# Nanobody mutations at a surface of pleckstrin homology domain-containing family J member 1

The nanobody covers a surface formed by the target's N-terminal helix, neighboring strands and loops, and the end of a later helix. The target is pleckstrin homology domain-containing family J member 1, from jawed vertebrates. All complexes described here are models, and every binding outcome is a prediction drawn from them.

Target sequence: MRYNEKELRALSRQPAEMAAELGMRGPKKGSVVKRRLVKLVVNFLFYFRTDEAEPLGALLLERCRVSQEEPSAFSISFLEDPERKYHFECCGQEQCQAWVEALRRARWGSDSLEVMSICGKASSSTGMRSRR

Starting nanobody: QVQLVESGGGLVQAGDSLRLSCAASGRTFSNSYMGWFRQAPGKERERVASIYPSVGLIDYADSVKGRFTISRDNAKRTLYLQMNTLKPEDTAVYYCAARAQYSPAYWGQGTQVTVSS

In silico complex, binder last:
């Protein structure tokens, strides 16, 4: 875990496939939408306070579902923990569609119909803990 | 534009070791994010180990920590999985995977590992 934090911070500085300021809300009851810099690097989605270089946390895009909830909003949920759902708000429909497509492509298995198109693999992932 | 070929599988007894190799061809090996996955009969494919070589990030599934080691040799364009202290539950087809920027993952055809008790 500790060695992963240092290496994950280094990964968050690599060139992003996609990055934008988005509204973001975590899964905790009572959480509110906040502005975050959101950065896709390979199969990790990093999020930052807009005025800080260090990430607040990261989502490993493994065994997850990316859903467009509204024309300009999408969510990421995890098959092992359906209550672990993150909500994102874009500035328009085109941006939202671009994010949904990029996130779905970034998941392990997005190129296979029977295994990867659903993000439905039960794996023994160690997971990274997010901090706020 | 990446081809991956696994080798090194076979039939072994519990407690034995095996080393899997994944030979990669194509232009993005050193910058590709890579991993080993396995699929047992009747189960979904699961991640075993992954490596993000640009930053040295390595991650293992809990079930293999301390027993398996992922590594790579850029000169030979080869990804390795050293599997020690093999158990019958490690029996699966093992797949090498690599992902280049802006594209889906590329997969090898798999190599069978069978561990008898």
């Amino acid at each position: 875990m500790r060695y992963n934090e240092k290496e994950l911070r280094a990964l968050s500085r690599q060139p992003a496939e996609m990055a934008a300021e988005l509204g973001m809300r975590g899964p905790k009851k009572g959480s509110v939408v906040k502005r975050r810099l959101v950065k896709l690097v390979v199969n990790f989605l990093f999020y930052f306070r807009t005025d800080e270089a260090e990430p607040l946390g990261a989502l490993l895009l493994e065994r997850c579902r990316v859903s467009q909830e509204e024309p300009s909003a999408f969510s990421i949920s995890f098959l092992e923990d359906p209550e672990r759902k993150y909500h994102f708000e874009c500035c328009g429909q085109e941006q939202c569609q671009a994010w949904v497509e990029a996130l779905r492509r970034a998941r392990w298995g997005s190129d296979s119909l029977e295994v990867m198109s659903i993000c439905g693999k039960a794996s023994s992932s160690t997971g990274m803990r997010s901090r706020r | 534009q990446v081809q991956l070929v696994e080798s090194g599988g076979g039939l072994v007894q519990a407690g034995d070791s095996l080393r899997l190799s994944c030979a990669a061809s194509g232009r993005t090996f050193s910058n590709s994010y890579m991993g080993w996955f396995r699929q047992a009969p009747g189960k979904e494919r699961e991640r075993v180990a992954s490596i993000y070589p640009s930053v040295g990030l390595i991650d293992y599934a809990d079930s293999v920590k301390g027993r398996f080691t992922i590594s790579r040799d850029n000169a030979k364009r080869t990804l390795y999985l050293q599997m020690n202290t093999l158990k019958p539950e490690d029996t699966a087809v093992y797949y090498c995977a690599a992902r280049a920027q802006y594209s889906p993952a590329y997969w090898g055809q798999g190599t069978q590992v069978t561990v008898s008790s």

Residues are numbered sequentially along each chain, without an antibody numbering scheme. Each variant is made from, and compared with, the incumbent, the best design up to that point.

## Proline in place of Ala105

Binder Ala105, in CDR3, only grazes target Asp111. The proline variant ranks higher and becomes the incumbent. Pro105 lies against target Trp108, and the pose shifts: binder Tyr33 gains target Asn43, Phe44 and Trp108, while binder Tyr52 loses Asn43 and Phe44. Proline rings pack well on aromatic faces and stiffen loops, and either property may contribute.

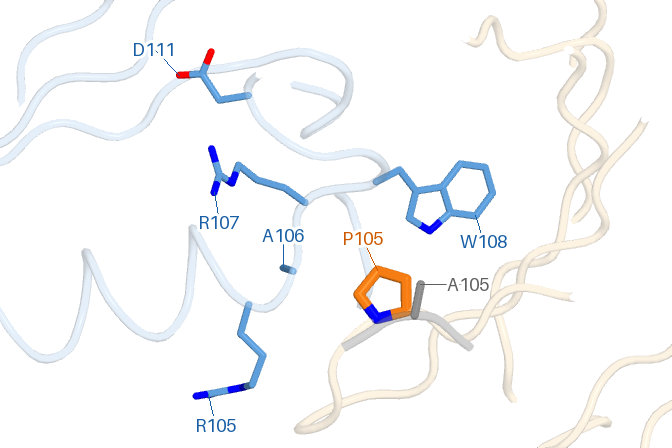
Proline (orange) in place of Ala105 (gray), with target residues in blue, including Trp108 and Asp111. In every panel, a dashed line is a polar contact in that particular model; a bond that most other predictions lack is treated as absent in the text.

## Isoleucine in place of Tyr33, methionine in place of Leu57, arginine in place of Gln101

In CDR1, Tyr33 touches target Val42, Asn43, Phe44 and Trp108. In CDR2, Leu57 meets target Asn4, Glu7, Leu8 and Phe44. In CDR3, Gln101 hydrogen-bonds to the target backbone at Pro15, Glu17 and Val42. Together the mutations are expected to enhance affinity greatly, and all three are carried forward.

The pose moves again. Ile33 keeps Val42 and Trp108, Met57 exchanges Asn4 for target Tyr3, and Arg101 rests against Glu17. Binder Ser50 now hydrogen-bonds to Trp108, and binder Tyr52 to Asn43. The smaller residue at 33 may make room for these bonds, but no single mutation can be credited.

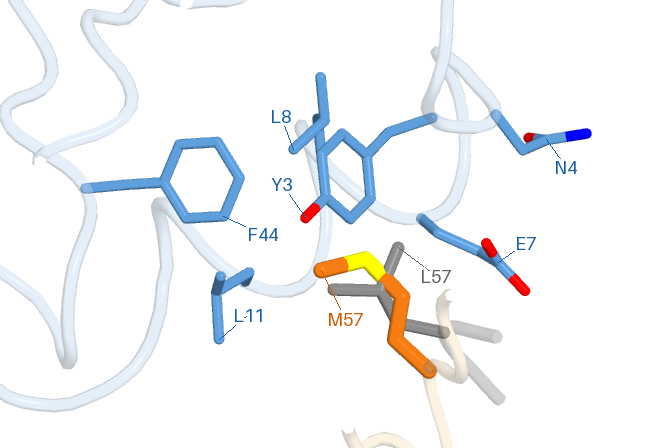
Methionine in place of Leu57, with target Tyr3, Asn4, Glu7, Leu8, Leu11 and Phe44.

## Tyrosine in place of Arg99

Arg99, in CDR3, forms a salt bridge with target Glu17, hydrogen-bonds to the backbone of target Val42 and Arg105, and packs against target Ala106 and Trp108. Tyrosine is strongly disfavored by the calculation, and the incumbent stands. No reliable pose emerges. A rigid, neutral ring presumably cannot replace a charged group that links several parts of the target.

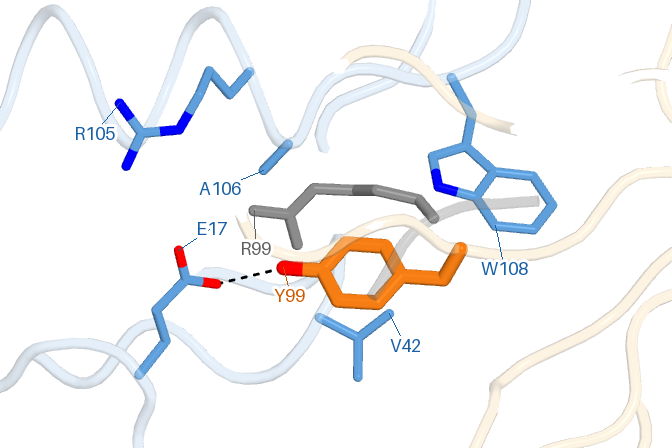
Tyrosine in place of Arg99, with target Glu17, Val42, Arg105, Ala106 and Trp108.

## Lysine in place of Arg99, glutamine in place of Tyr102, alanine in place of Pro104

Alongside Arg99 in CDR3, Tyr102 touches target Glu17 and makes backbone hydrogen bonds to Glu17 and target Arg105, while Pro104 lies against Arg105. This variant ranks far lower and is discarded. Gln102 preserves the tyrosine's contacts, but Ala104 hardly reaches Arg105. Lys99 still meets target Ala106 and Trp108, without the salt bridge or backbone bonds. That loss is a plausible cause, although it is not isolated here.

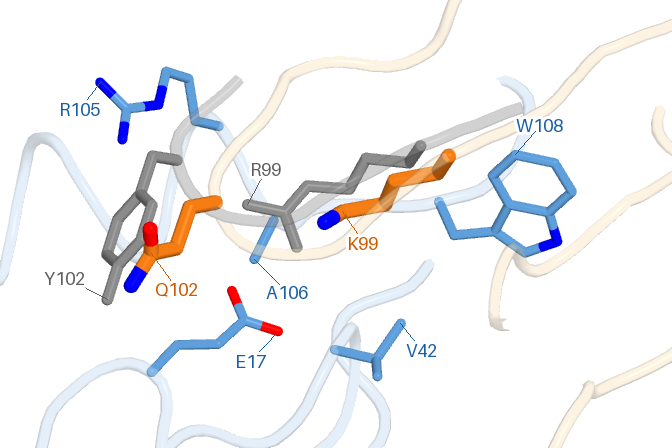
Lysine in place of Arg99 and glutamine in place of Tyr102, with target Glu17, Val42, Arg105, Ala106 and Trp108.

## Leucine in place of Arg99

Leucine puts a branched hydrocarbon where Arg99 links target Glu17, Val42 and Arg105. It is predicted to be highly deleterious and is not kept. Leu99 packs against target Asn43 and Trp108 but makes none of the polar bonds, which suggests that nonpolar contact alone is insufficient here.

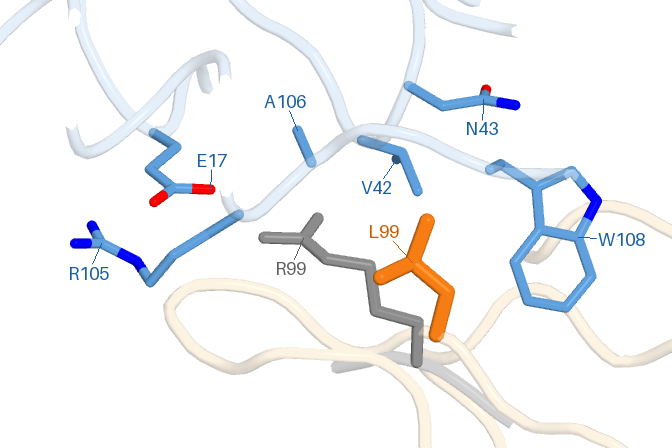
Leucine in place of Arg99, with target Glu17, Val42, Asn43, Arg105, Ala106 and Trp108.

## Valine in place of Ser50

Ser50, in CDR2, hydrogen-bonds to target Trp108. By the score, valine is far inferior, so serine stays. Val50 touches the tryptophan but has no hydroxyl to bond with it. The missing bond, the added branched bulk, or both may explain the penalty.

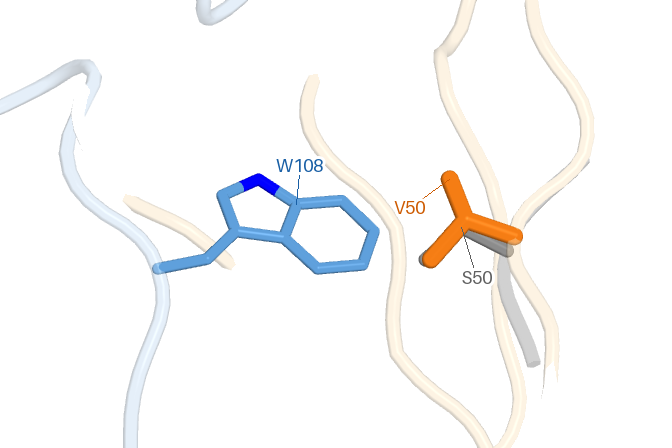
Valine in place of Ser50, with target Trp108.

## Serine in place of Phe29

Phe29, in CDR1, has no persistent contact with the target. The calculation favors serine, and this variant becomes the incumbent. Ser29 makes no steady contact either. Elsewhere, binder Ser32 takes over from binder Pro53 against target Val42, and binder Ser54 loses a hydrogen bond to target Gln14. The contacts do not clearly explain the gain, which may come from a resettling of CDR1.

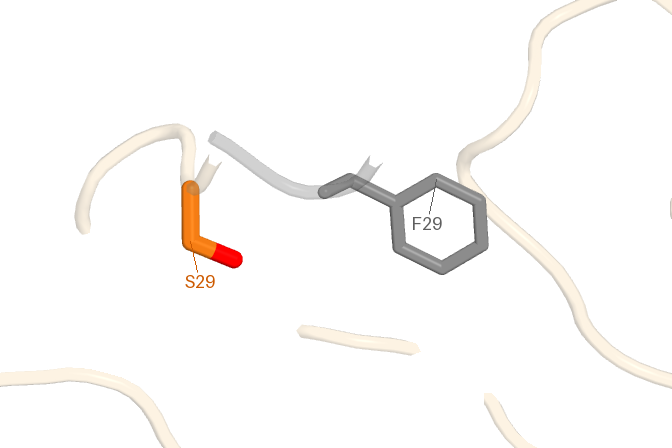
Serine in place of Phe29, with no target residue near enough to be drawn.

## Phenylalanine in place of Tyr102

Tyr102 rests on target Glu17 and forms backbone hydrogen bonds with Glu17 and target Arg105. Removing its hydroxyl is predicted to be neutral, and tyrosine is retained. Phe102 makes the same contacts, so the hydroxyl appears dispensable.

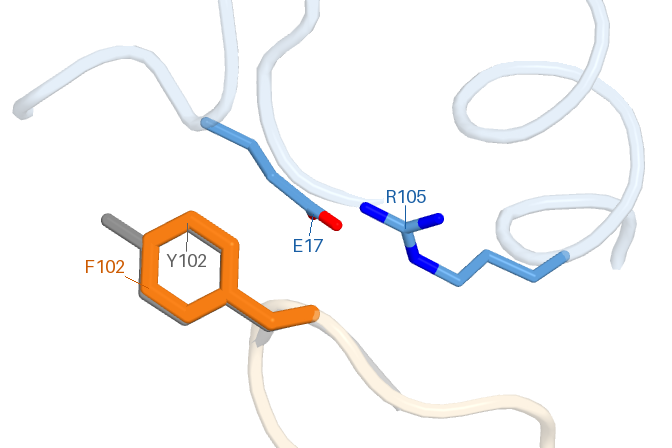
Phenylalanine in place of Tyr102, with target Glu17 and Arg105.

## Glycine in place of Ser54

Ser54, in CDR2, lies against target Gln14. Glycine is expected to reduce affinity sharply and is rejected. Gly54 has no lasting target contact, its neighbor Val55 loses target Ala10 and Leu11, and binder Ser32 leaves target Val42. The added flexibility may loosen the turn that holds CDR2 on the N-terminal helix.

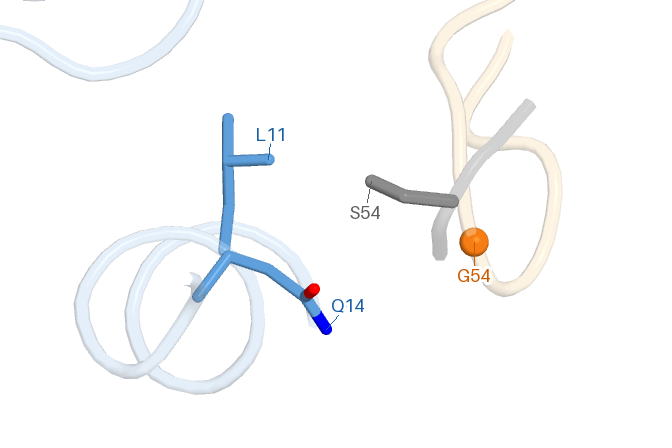
Glycine in place of Ser54, with target Leu11 and Gln14.

## Methionine in place of Tyr102

Methionine replaces the aromatic ring beside target Glu17 with a flexible chain. The variant ranks about level with the incumbent, which remains in place. Met102 keeps the packing on Glu17 and the backbone bonds to Glu17 and target Arg105. This position seems to act mainly through its backbone.

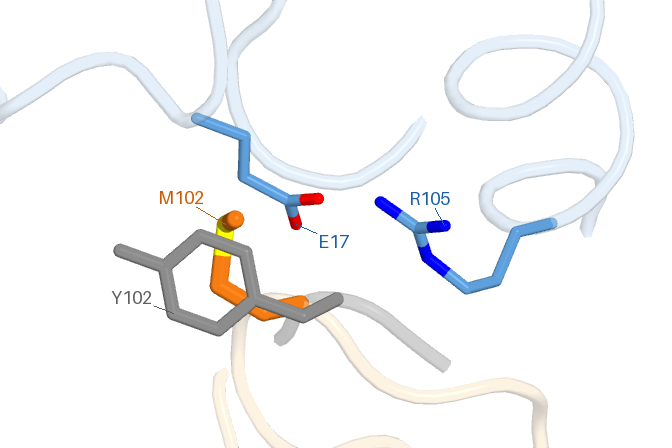
Methionine in place of Tyr102, with target Glu17 and Arg105.

## Proline in place of Ser32

Ser32, in CDR1, touches target Val42. With proline, the design ranks much lower, and the mutation is dropped. Pro32 no longer contacts the target consistently, although binder Arg47 gains packing against target Glu62. Proline restricts the backbone and removes an amide hydrogen, which may distort the loop just ahead of binder Ile33.

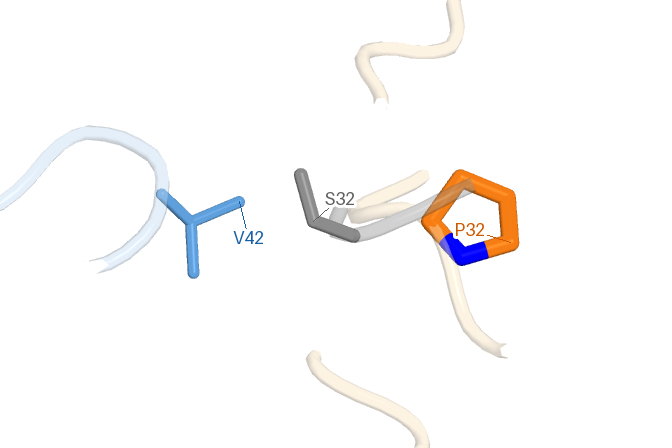
Proline in place of Ser32, with target Val42.

## Threonine in place of Ala97

Ala97, at the base of CDR3, packs against target Trp108. Threonine is disfavored by the calculation, so alanine is kept. Thr97 still touches the tryptophan, but the hydrogen bond from binder Ser50 to Trp108 disappears. A larger side chain probably nudges the indole out of position.

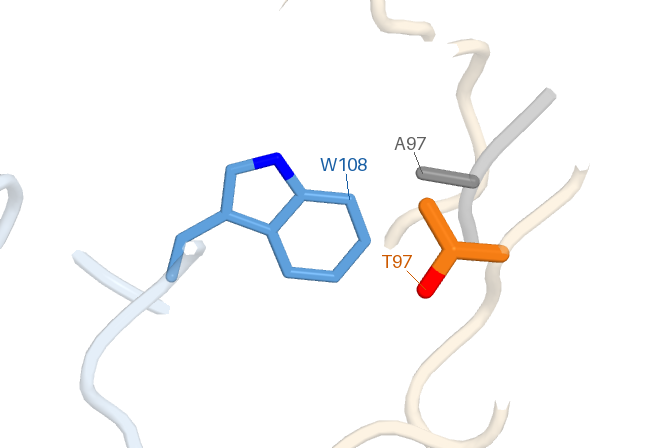
Threonine in place of Ala97, with target Trp108.

## Leucine in place of Met57, leucine in place of Arg101, phenylalanine in place of Tyr102

Met57 contacts target Tyr3, Glu7, Leu8 and Phe44. Arg101 hydrogen-bonds to the backbone of target Ala16 in the present incumbent, and Tyr102 engages target Glu17 and Arg105. The combination is inferior by the score and is set aside.

Leu57 retains only Tyr3 and Glu7, Leu101 packs on Glu17 without the Ala16 bond, and binder Arg99 loses its packing on target Trp108. Phe102 keeps its contacts and was neutral alone, so suspicion falls on the two leucines.

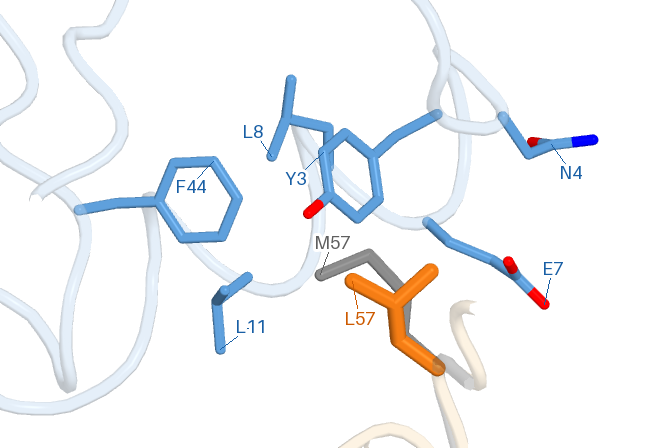
Leucine in place of Met57, with target Tyr3, Asn4, Glu7, Leu8, Leu11 and Phe44.

## Leucine in place of Met57

Here only Met57, which lies among target Tyr3, Glu7, Leu8 and Phe44, is changed. No appreciable change in affinity is expected, and methionine stays. Leu57 meets Tyr3, Glu7 and target Leu11, while binder Tyr52 and Ser54 gain hydrogen bonds to Tyr3 and target Gln14, respectively. Either nonpolar chain seems adequate. By elimination, leucine at 101 is the likeliest liability in the preceding variant, although the mutations could also interact.

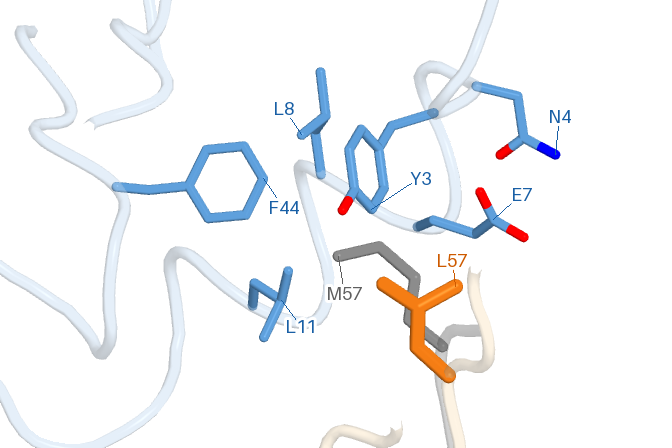
Leucine in place of Met57 as a single mutation, with target residues including Tyr3, Glu7, Leu8, Leu11 and Phe44.

## Methionine in place of Ala97, glycine in place of Arg101, leucine in place of Pro105

Binder Ala97 and Pro105 both lie against target Trp108, and Arg101 bonds to the backbone of target Ala16. These mutations are jointly predicted to be very deleterious, and none is adopted. The model settles on no dependable pose. Crowding around Trp108 and a more flexible CDR3 are possible causes that cannot be separated.

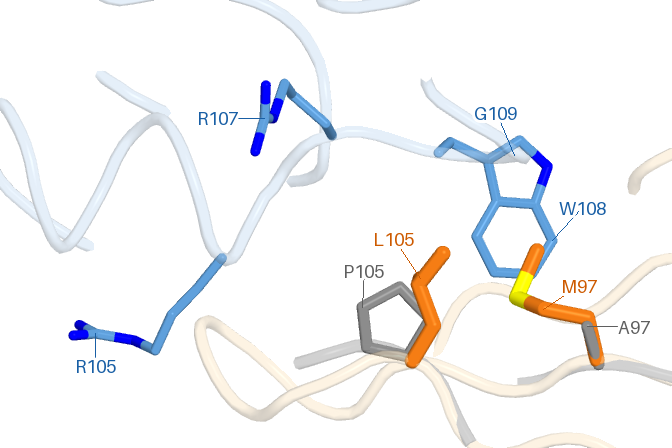
Leucine in place of Pro105 and methionine in place of Ala97, laid onto the earlier design's pose, with target Arg105, Arg107, Trp108 and Gly109.

## Threonine in place of Ser50, phenylalanine in place of Tyr52, tryptophan in place of Arg101

Ser50 bonds to target Trp108, and Arg101 to target Ala16. Tyr52, in CDR2, spans target Tyr3, Leu11, Val42, Asn43 and Phe44, with a hydrogen bond to Asn43. The variant falls far below the incumbent in rank and is discarded. Its pose is too uncertain to interpret. Branching at 50, loss of the hydroxyl at 52 and a bulky ring at 101 could each contribute.

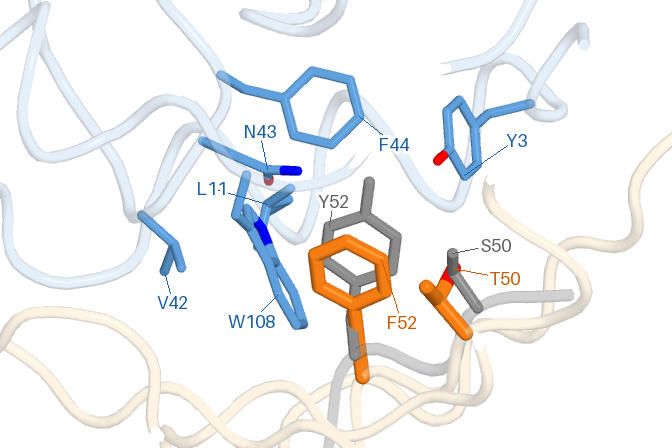
Phenylalanine in place of Tyr52 and threonine in place of Ser50, with target Tyr3, Leu11, Val42, Asn43, Phe44 and Trp108.

## Proline in place of Ile33, lysine in place of Arg99, glycine in place of Pro104

Ile33 contacts target Val42 and Trp108, and Pro104 lies against target Arg105. Arg99 pairs with target Glu17 and bonds to the backbone of Val42 and Arg105, close to the latter's like charge. The calculation strongly disfavors this set, leaving the incumbent unchanged.

Pro33 keeps only Val42, and Gly104 scarcely reaches Arg105. Lys99 retains the salt bridge but loses the backbone bonds. Binder positions 33, 50 and 99 all lose their contacts with Trp108. Blame cannot be assigned to one mutation, but preserving the charge at 99 does not rescue this variant.

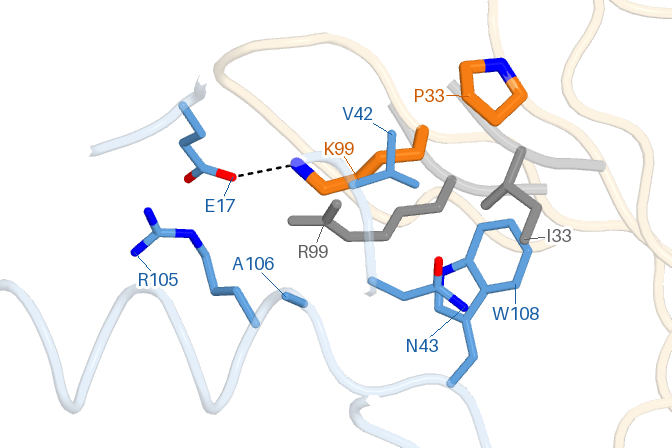
Lysine in place of Arg99 and proline in place of Ile33, with target Glu17, Val42, Asn43, Arg105, Ala106 and Trp108.

## The resulting design

The best design is the incumbent established by serine in place of Phe29, which also carries Ile33, Met57, Arg101 and Pro105. It ranks far higher than the starting nanobody, and its interface is modeled with confidence.

Final nanobody: QVQLVESGGGLVQAGDSLRLSCAASGRTSSNSIMGWFRQAPGKERERVASIYPSVGMIDYADSVKGRFTISRDNAKRTLYLQMNTLKPEDTAVYYCAARARYSPPYWGQGTQVTVSS

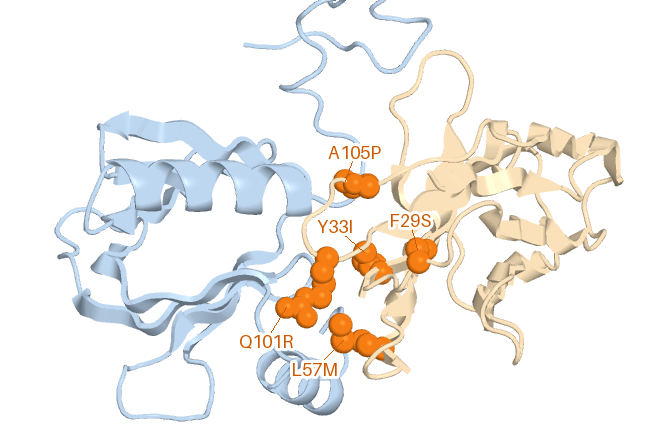
The whole final complex, with the target in pale blue, the binder in pale orange and the side chains that differ from the start as orange spheres.

## What the predictions favor at this surface

The predictions favor a close-fitting enclosure for target Trp108, built from binder Ile33, Phe37, Ser50, Ala97, Arg99 and Pro105. Position 50 does best with a small, unbranched hydrogen-bonding side chain, position 97 with alanine, and position 105 with proline rather than alanine.

Arginine is preferred at binder position 99, probably because its guanidinium can pair with target Glu17 while also bonding to the target backbone. Arg101 adds a backbone bond to target Ala16, though the evidence for it is indirect. Binder position 102 accepts tyrosine, phenylalanine or methionine.

Along the target's N-terminal helix and the region from Val42 to Phe44, the favored arrangement has binder Tyr52, Ser54 and Val55, with methionine or leucine at 57. Away from the interface, serine outranks phenylalanine at binder position 29. Binder Glu44, Arg47 and Asp59 form modeled salt bridges with target Arg63, Glu62 and Arg2, respectively, but remain untested.

The calculations argue against replacing binder Arg99, enlarging binder positions 50 or 97 beside the target's tryptophan, and introducing glycine at 54 or proline at 32.